Q: The target is ribosome-binding factor A from the Parcubacteria group: MATEKKKLRLAEEIAREAARFLEMESNRNSLITVTGVTLSEKNSRATILLSVLPESEEEKAVAFANRRAGGFRKFLGQAARMRRLPKITFIIDRGEKNRQRIEELSHTQ

The starting design is a 67-residue minibinder: MKRRIRNAIKYGVLNPKNFRKAGETMRKQGLRKKLKQFIEDLKEVKKEYPKHAETIQEIIEILEKIL

Structure prediction before any mutation:
Amino acid sequence: MATEKKKLRLAEEIAREAARFLEMESNRNSLITVTGVTLSEKNSRATILLSVLPESEEEKAVAFANRRAGGFRKFLGQAARMRRLPKITFIIDRGEKNRQRIEELSHTQ
Amino acid sequence: MKRRIRNAIKYGVLNPKNFRKAGETMRKQGLRKKLKQFIEDLKEVKKEYPKHAETIQEIIEILEKIL
């Protein structure tokens, strides 16, 4: 219980800092949204889930974010006051993509 | 797209400039239907967040001009 609450708070803090970090990056033609963070067992890895609008920009945005993962890790160390910094990976949130596809098929009005 | 908007509010990154850039890219790629749906989603979320309504309205107006 206490360990899982600590993981949830850490994941949310990472998500908040990732959102702020990605907003500061000025060379994008897309809107990048952080939708979640997953932490490995010992918090050695953090996987940051992204949604990208429009979808055509997904590969560029994810590639850019992963090239900046080291910079984000440093940013996180300064902003979040963590003693151990996880290794950072950005991926597309497939759950969010599925929700959007379902919405499109239903002829949203 | 409502979750995208709500997450921007949640993390304090509701920045009209970033929404404008996405709108411009969608327009250039011929995605007018998606842009219209995005505007409608913004109008719905605006009702949920009175504190952010002015910023959301600014974004709506920017995107409507792009449309």

Where do the two meet?

A: The site spans target strand residues 31 to 35 and 51 to 53, the loops beside them, and helical faces bearing Glu12 to Glu23 and Glu96 to Glu104. The binder's first helix and the following loop reach from the strands to the Glu12 helix, while its second helix lies by target Leu31 and Pro54. All structures and binding outcomes here are computed, and none has been tested experimentally.

Q: The starting design is the running best. What happens in a step that changes its asparagine 15 to glutamate and glutamine 29 to glutamate?

A: Predicted binding is reduced. Binder Asn15, in a loop, hydrogen-bonds to target Glu23, whereas Glu15 puts a like charge beside it. In the second helix, binder Glu29 keeps the hydrogen bond to target Ser56 but sits near target Glu57. Repulsion is a likely cause, though neither replacement can be singled out.

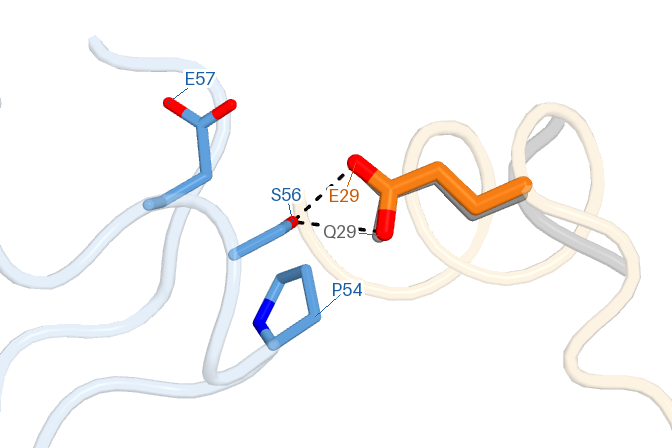
Glutamine 29 to glutamate near target Pro54, Ser56 and Glu57, with the old side chain gray, the new one orange and target residues blue. Dashes in these pictures mark polar contacts in a single prediction; a bond that most other predictions lack is treated as absent in the text.

Q: What about alanine 22 to methionine, in the second helix?

A: Predicted binding is essentially unchanged. Binder Ala22 rests against target Ser30 and Leu31, and methionine extends that to Leu53. There seems to be room for a longer nonpolar chain, but no reward for it.

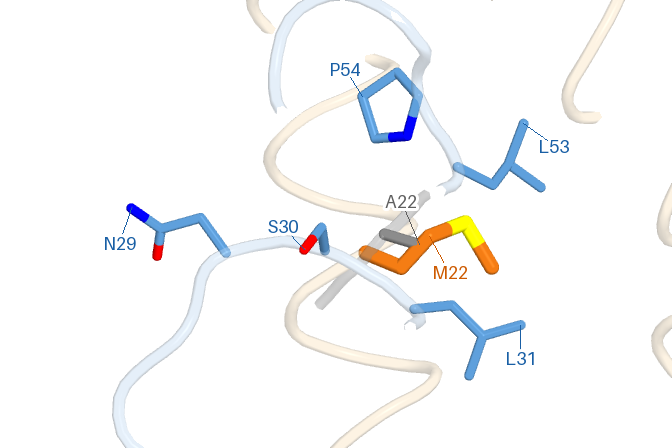
Alanine 22 to methionine, with target Ser30, Leu31 and Leu53.

Q: And glutamine 37 to alanine, in the third helix?

A: This leaves predicted binding about where it was. Neither side chain makes lasting contact with the target, so there is probably little to lose.

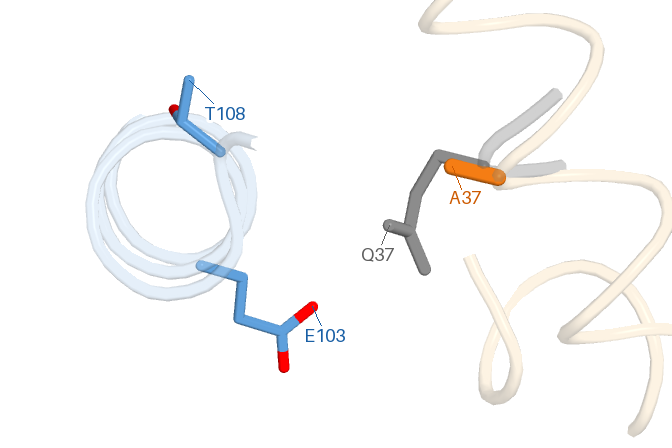
Glutamine 37 to alanine, with target Glu103 and Thr108.

Q: How does the design fare with arginine 4 to tyrosine and glutamine 29 to threonine?

A: Predicted binding is greatly reduced. Binder Arg4, in the first helix, lies across target Leu31, Thr33 and Leu53 and hydrogen-bonds to Ser51. Tyrosine covers that surface without the bond. The shorter Thr29 hardly reaches target Ser56, and binder Tyr11 loses its hydrogen bond to target Glu12. These polar losses may add up, but their shares are unknown.

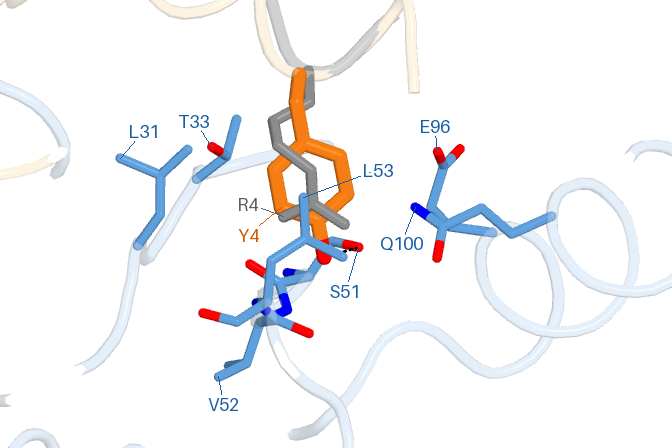
Arginine 4 to tyrosine, with target Leu31, Thr33, Ser51 and Leu53.

Q: What does lysine 34 to glutamate do in the third helix?

A: Predicted binding is about the same. The salt bridge from binder Lys34 to target Glu104 disappears, and glutamate finds no steady partner. Elsewhere, binder Lys21 settles against target Arg28. The bridge appears dispensable.

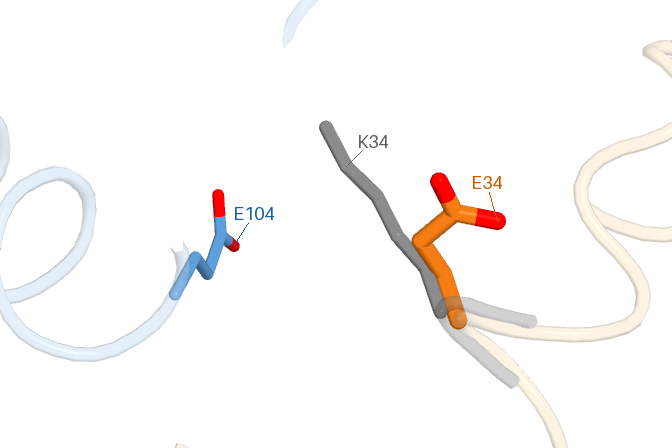
Lysine 34 to glutamate, with target Glu104.

Q: Suppose the step is tyrosine 11 to leucine with aspartate 41 to asparagine?

A: Predicted binding is sharply reduced. Binder Tyr11, in the first helix, lies against target Glu12, Ala15, Arg16 and Ala19 and hydrogen-bonds to Glu12. Leucine reaches target Val34 but leaves Glu12 altogether. Binder Lys10 also loses its salt bridge to Glu12, and binder Asn7 its bond to the Val34 backbone. Position 41 has no steady target contact in either form, so the lost ring is the likelier cause, though it is not isolated.

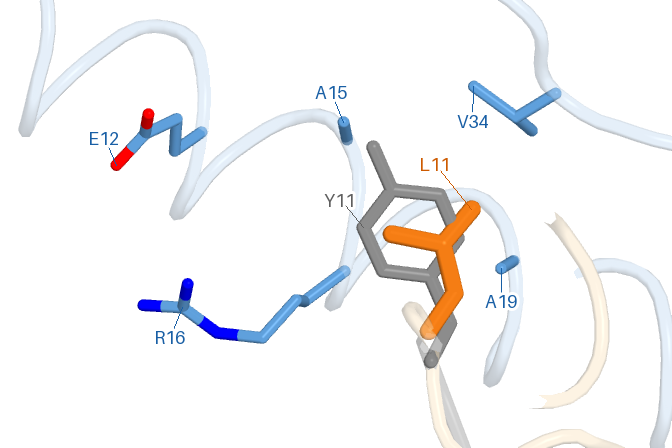
Tyrosine 11 to leucine, with target Glu12, Ala15, Arg16, Ala19 and Val34.

Q: What comes of lysine 10 to phenylalanine with valine 13 to tyrosine?

A: Again, predicted binding is greatly reduced. Binder Phe10 gives up the salt bridge to target Glu12 and makes a backbone hydrogen bond with Arg16. Binder Val13, in the loop, nestles against target Ala19, Arg20 and Glu23, whereas tyrosine turns toward Thr33 and the Val34 backbone, keeping Ala19. Binder Asn7 loses its hold on that strand, perhaps displaced by the new ring.

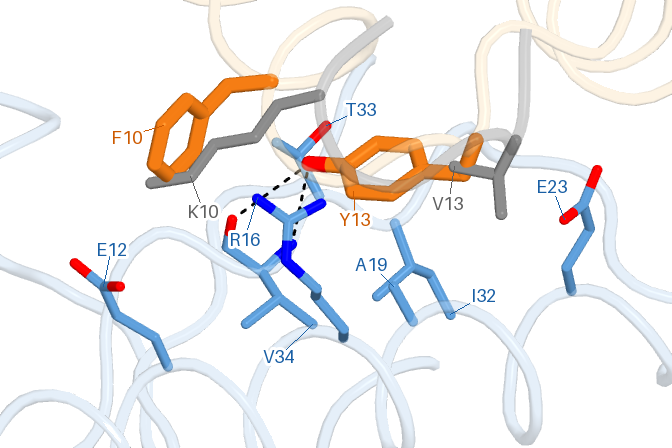
Valine 13 to tyrosine and lysine 10 to phenylalanine, with target Glu12, Arg16, Ala19, Thr33 and Val34.

Q: What about tyrosine 11 to aspartate?

A: Predicted binding is severely reduced, and the binder can no longer be placed with confidence. There are no reliable new contacts to read, but aspartate removes the broad ring and would bring negative charge near target Glu12.

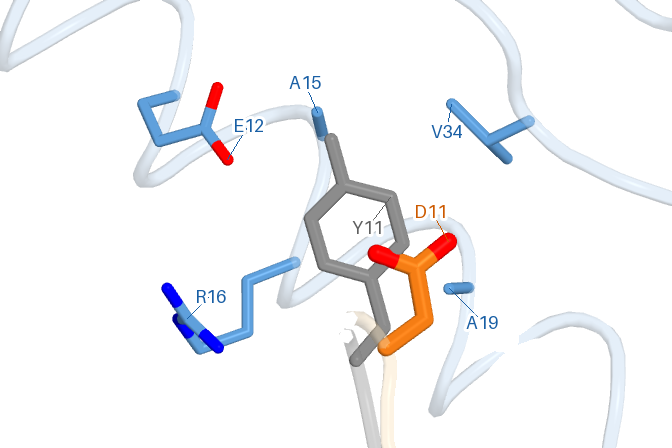
Tyrosine 11 to aspartate, laid onto the earlier design's pose, with target Glu12, Ala15, Arg16 and Ala19.

Q: And valine 13 to tyrosine by itself?

A: That suffices to leave predicted binding greatly reduced. Tyrosine keeps target Glu23 but loses Ala19 and Arg20. Binder Tyr11 also slips off Ala19, and binder Asn7 loses its bond to the target Val34 backbone. The ring seems too large for valine's place and may unsettle its neighbors.

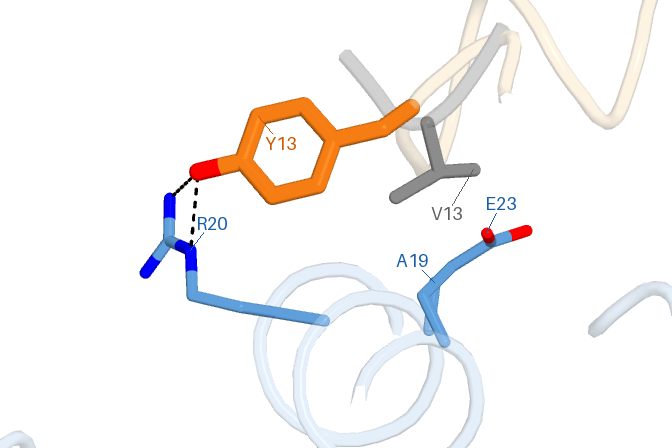
Valine 13 to tyrosine, with target Ala19, Arg20 and Glu23.

Q: What happens with asparagine 7 to lysine and lysine 21 to asparagine?

A: Predicted binding is improved, and this becomes the running best. In the first helix, binder Asn7 touches target Thr33 and bonds to the Val34 backbone, while the longer lysine lies on Thr35 and bonds to its backbone instead. In the second helix, Lys21 only grazes the target loop, whereas Asn21 rests against target Arg28. Better reach along the strand could help, as could removing a positive charge near that arginine, but the credit cannot be divided.

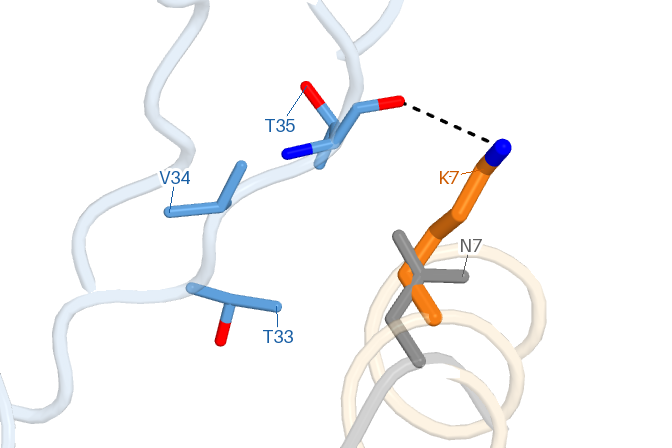
Asparagine 7 to lysine, with target Thr33, Val34 and Thr35.

Q: On that design, what about arginine 3 to histidine with threonine 25 to aspartate?

A: Predicted binding is reduced by a wide margin. Binder Arg3, in the first helix, forms salt bridges with target Asp93 and Glu96; histidine instead hydrogen-bonds to Glu96 and Arg99. In the second helix, Asp25 keeps target Pro54 but loses threonine's contact with Glu57 and its bond to the Asn29 backbone. Binder Ala22 and Met26 lose some packing too, so an acid near target Glu57 may loosen this helix, although either replacement could contribute.

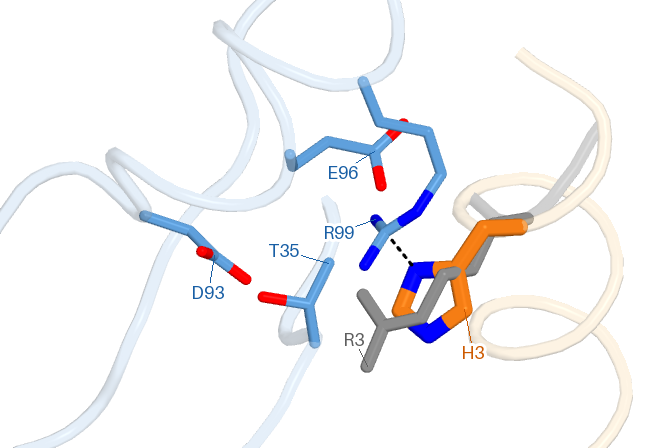
Arginine 3 to histidine, with target Asp93, Glu96 and Arg99.

Q: And arginine 3 to tyrosine alone?

A: Predicted binding is virtually unchanged. The salt bridges go, but the ring lies against target Thr35, Glu96 and Arg99, and binder Asn18 gains a hydrogen bond to target Ser26. Packing can apparently stand in for charge here. Arginine stays in the running best.

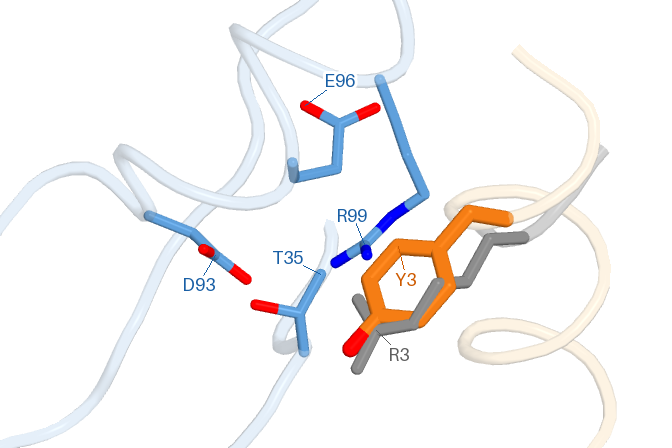
Arginine 3 to tyrosine, with target Thr35, Asp93, Glu96 and Arg99.

Q: What does the binder's leucine 31 to isoleucine do?

A: It leaves predicted binding much the same. Both side chains only brush target Pro54 from a binder loop, so the interface hardly changes.

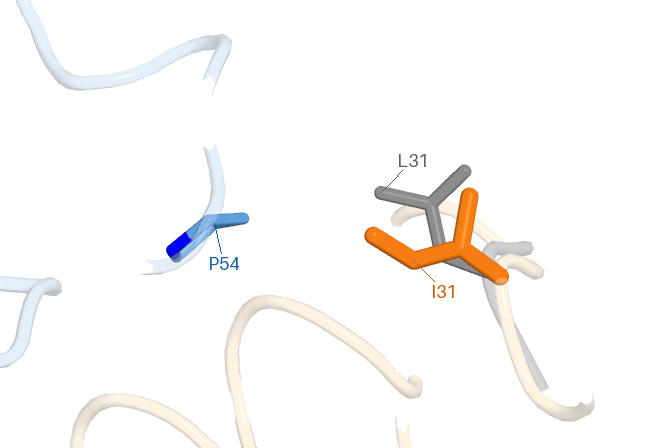
Binder leucine 31 to isoleucine, with target Pro54.

Q: How about alanine 8 to histidine, in the first helix?

A: This step gives improved predicted binding and a new running best, which also keeps Lys7 and Asn21. Binder Ala8 scarcely reaches target Thr33. Histidine lies against target Leu31 and Thr33 and hydrogen-bonds to Thr33, which binder Lys7 now touches too. A polar ring seems to suit this spot, filling space while offering the threonine a partner.

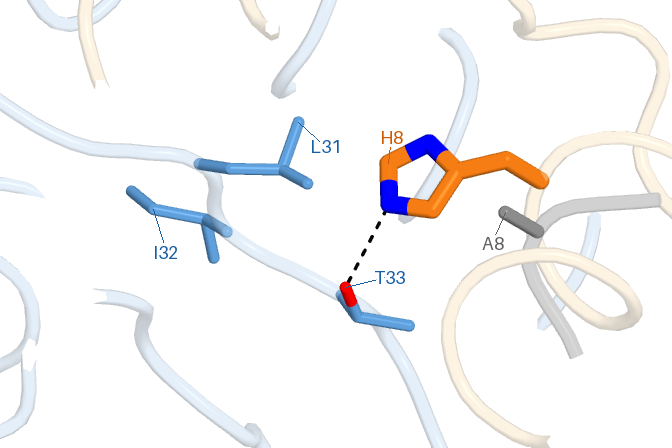
Alanine 8 to histidine, with target Leu31, Ile32 and Thr33.

Q: From there, what about lysine 34 to tryptophan?

A: Predicted binding is greatly reduced, with no dependable placement of the binder. Glutamate also gave up the salt bridge to target Glu104 and was tolerated, so that loss is an unlikely explanation. The bulky ring may disturb the fit or the binder's fold, but no contacts show this.

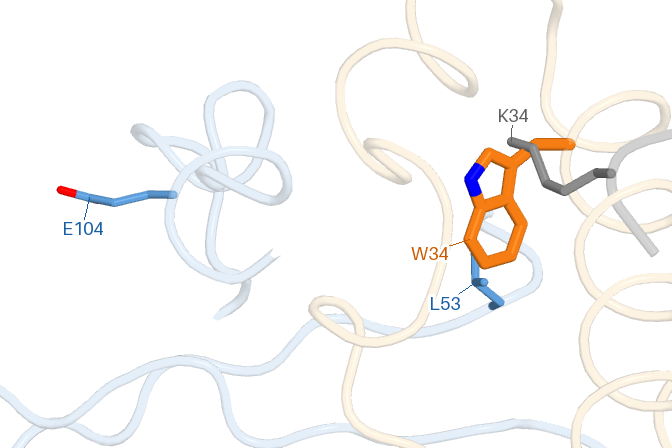
Lysine 34 to tryptophan, with target Leu53 and Glu104.

Q: What follows from alanine 22 to glutamate with phenylalanine 38 to tryptophan?

A: Here too predicted binding is heavily reduced and the binder's position is uncertain. Glutamate would put a charge against target Leu31, where nonpolar alanine and methionine both fit. Tryptophan might crowd target Leu53, which Phe38 touches from the binder's third helix. Either or both could be responsible.

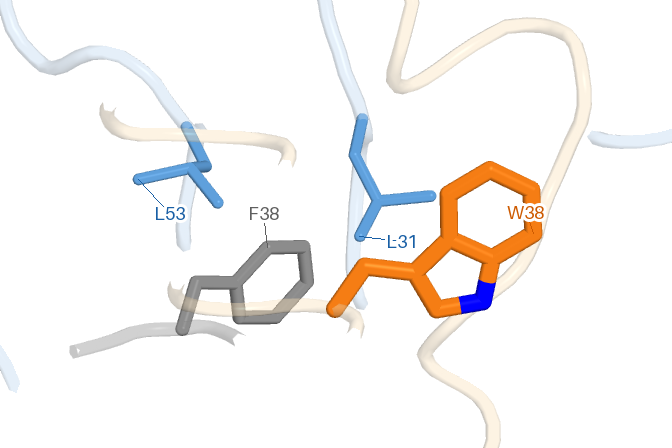
Phenylalanine 38 to tryptophan, laid onto the earlier design's pose, with target Leu31 and Leu53.

Q: And tyrosine 11 to tryptophan?

A: Predicted binding is effectively unchanged, so tyrosine stays. Tryptophan covers the same target residues, Glu12, Ala15, Arg16 and Ala19, and hydrogen-bonds to the Val34 backbone instead of Glu12. Alongside the leucine and aspartate results, this suggests that a broad aromatic face matters more than that particular bond.

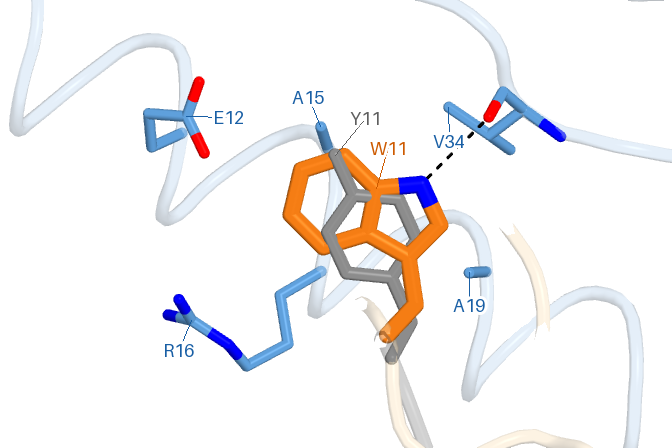
Tyrosine 11 to tryptophan, with target Glu12, Ala15, Arg16, Ala19 and Val34.

Q: What about arginine 3 to glutamate with valine 13 to isoleucine?

A: Predicted binding is plainly reduced. Binder Glu3 loses the salt bridge and hardly meets target Glu96, and unlike tyrosine it adds no packing. Binder Ile13 leaves target Ala19 and only skims Arg20 and Glu23. The bridge from binder Lys34 to target Glu104 also goes. Both replacements lose contact, so neither can take the blame alone.

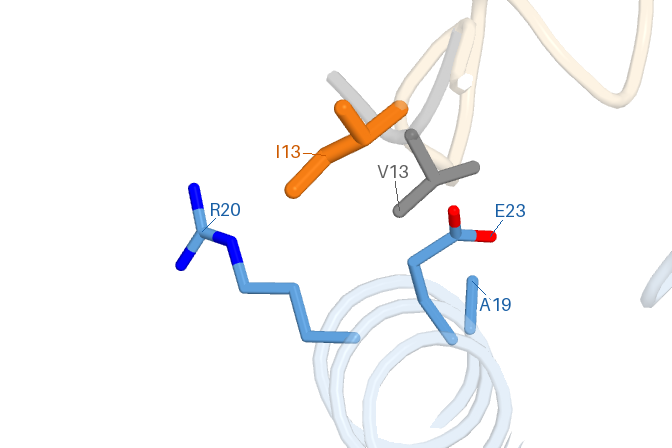
Valine 13 to isoleucine, with target Ala19, Arg20 and Glu23.

Q: Which design is best overall?

A: The one with asparagine 7 to lysine, alanine 8 to histidine and lysine 21 to asparagine. Its predicted binding is greatly improved over the start, and its interface is modelled with confidence.

Its sequence is: MKRRIRKHIKYGVLNPKNFRNAGETMRKQGLRKKLKQFIEDLKEVKKEYPKHAETIQEIIEILEKIL

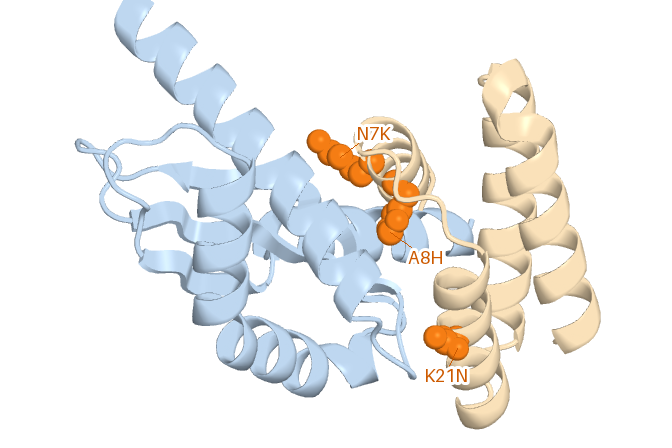
The whole final complex, with the target pale blue, the binder pale orange and side chains that differ from the start as orange spheres.

Q: What does this target want from a binder?

A: The predictions favor a first helix that covers the target's strands: binder Arg4 across Leu31, Thr33 and Leu53, a polar ring at binder position 8 on Thr33, and Lys7 reaching Thr35, an addition made together with Asn21 by target Arg28. Against the target's Glu12 helix, they favor a large aromatic at binder position 11 and a compact valine at 13.

Nonpolar binder residues Phe19, Ala22, Met26 and Phe38 cover the target's Leu31 and Leu53 patch, while neutral polar Asn15, Thr25 and Gln29 supply hydrogen bonds. Binder position 3 accepts arginine or tyrosine, and the salt bridge from position 34 seems optional.

The predictions disfavor aspartate at binder position 11, tyrosine at 13 and tryptophan at 34. Acids at binder positions 3, 15, 22, 25 and 29, mostly near the target's own glutamates, also look worth avoiding, though that evidence comes only from paired replacements.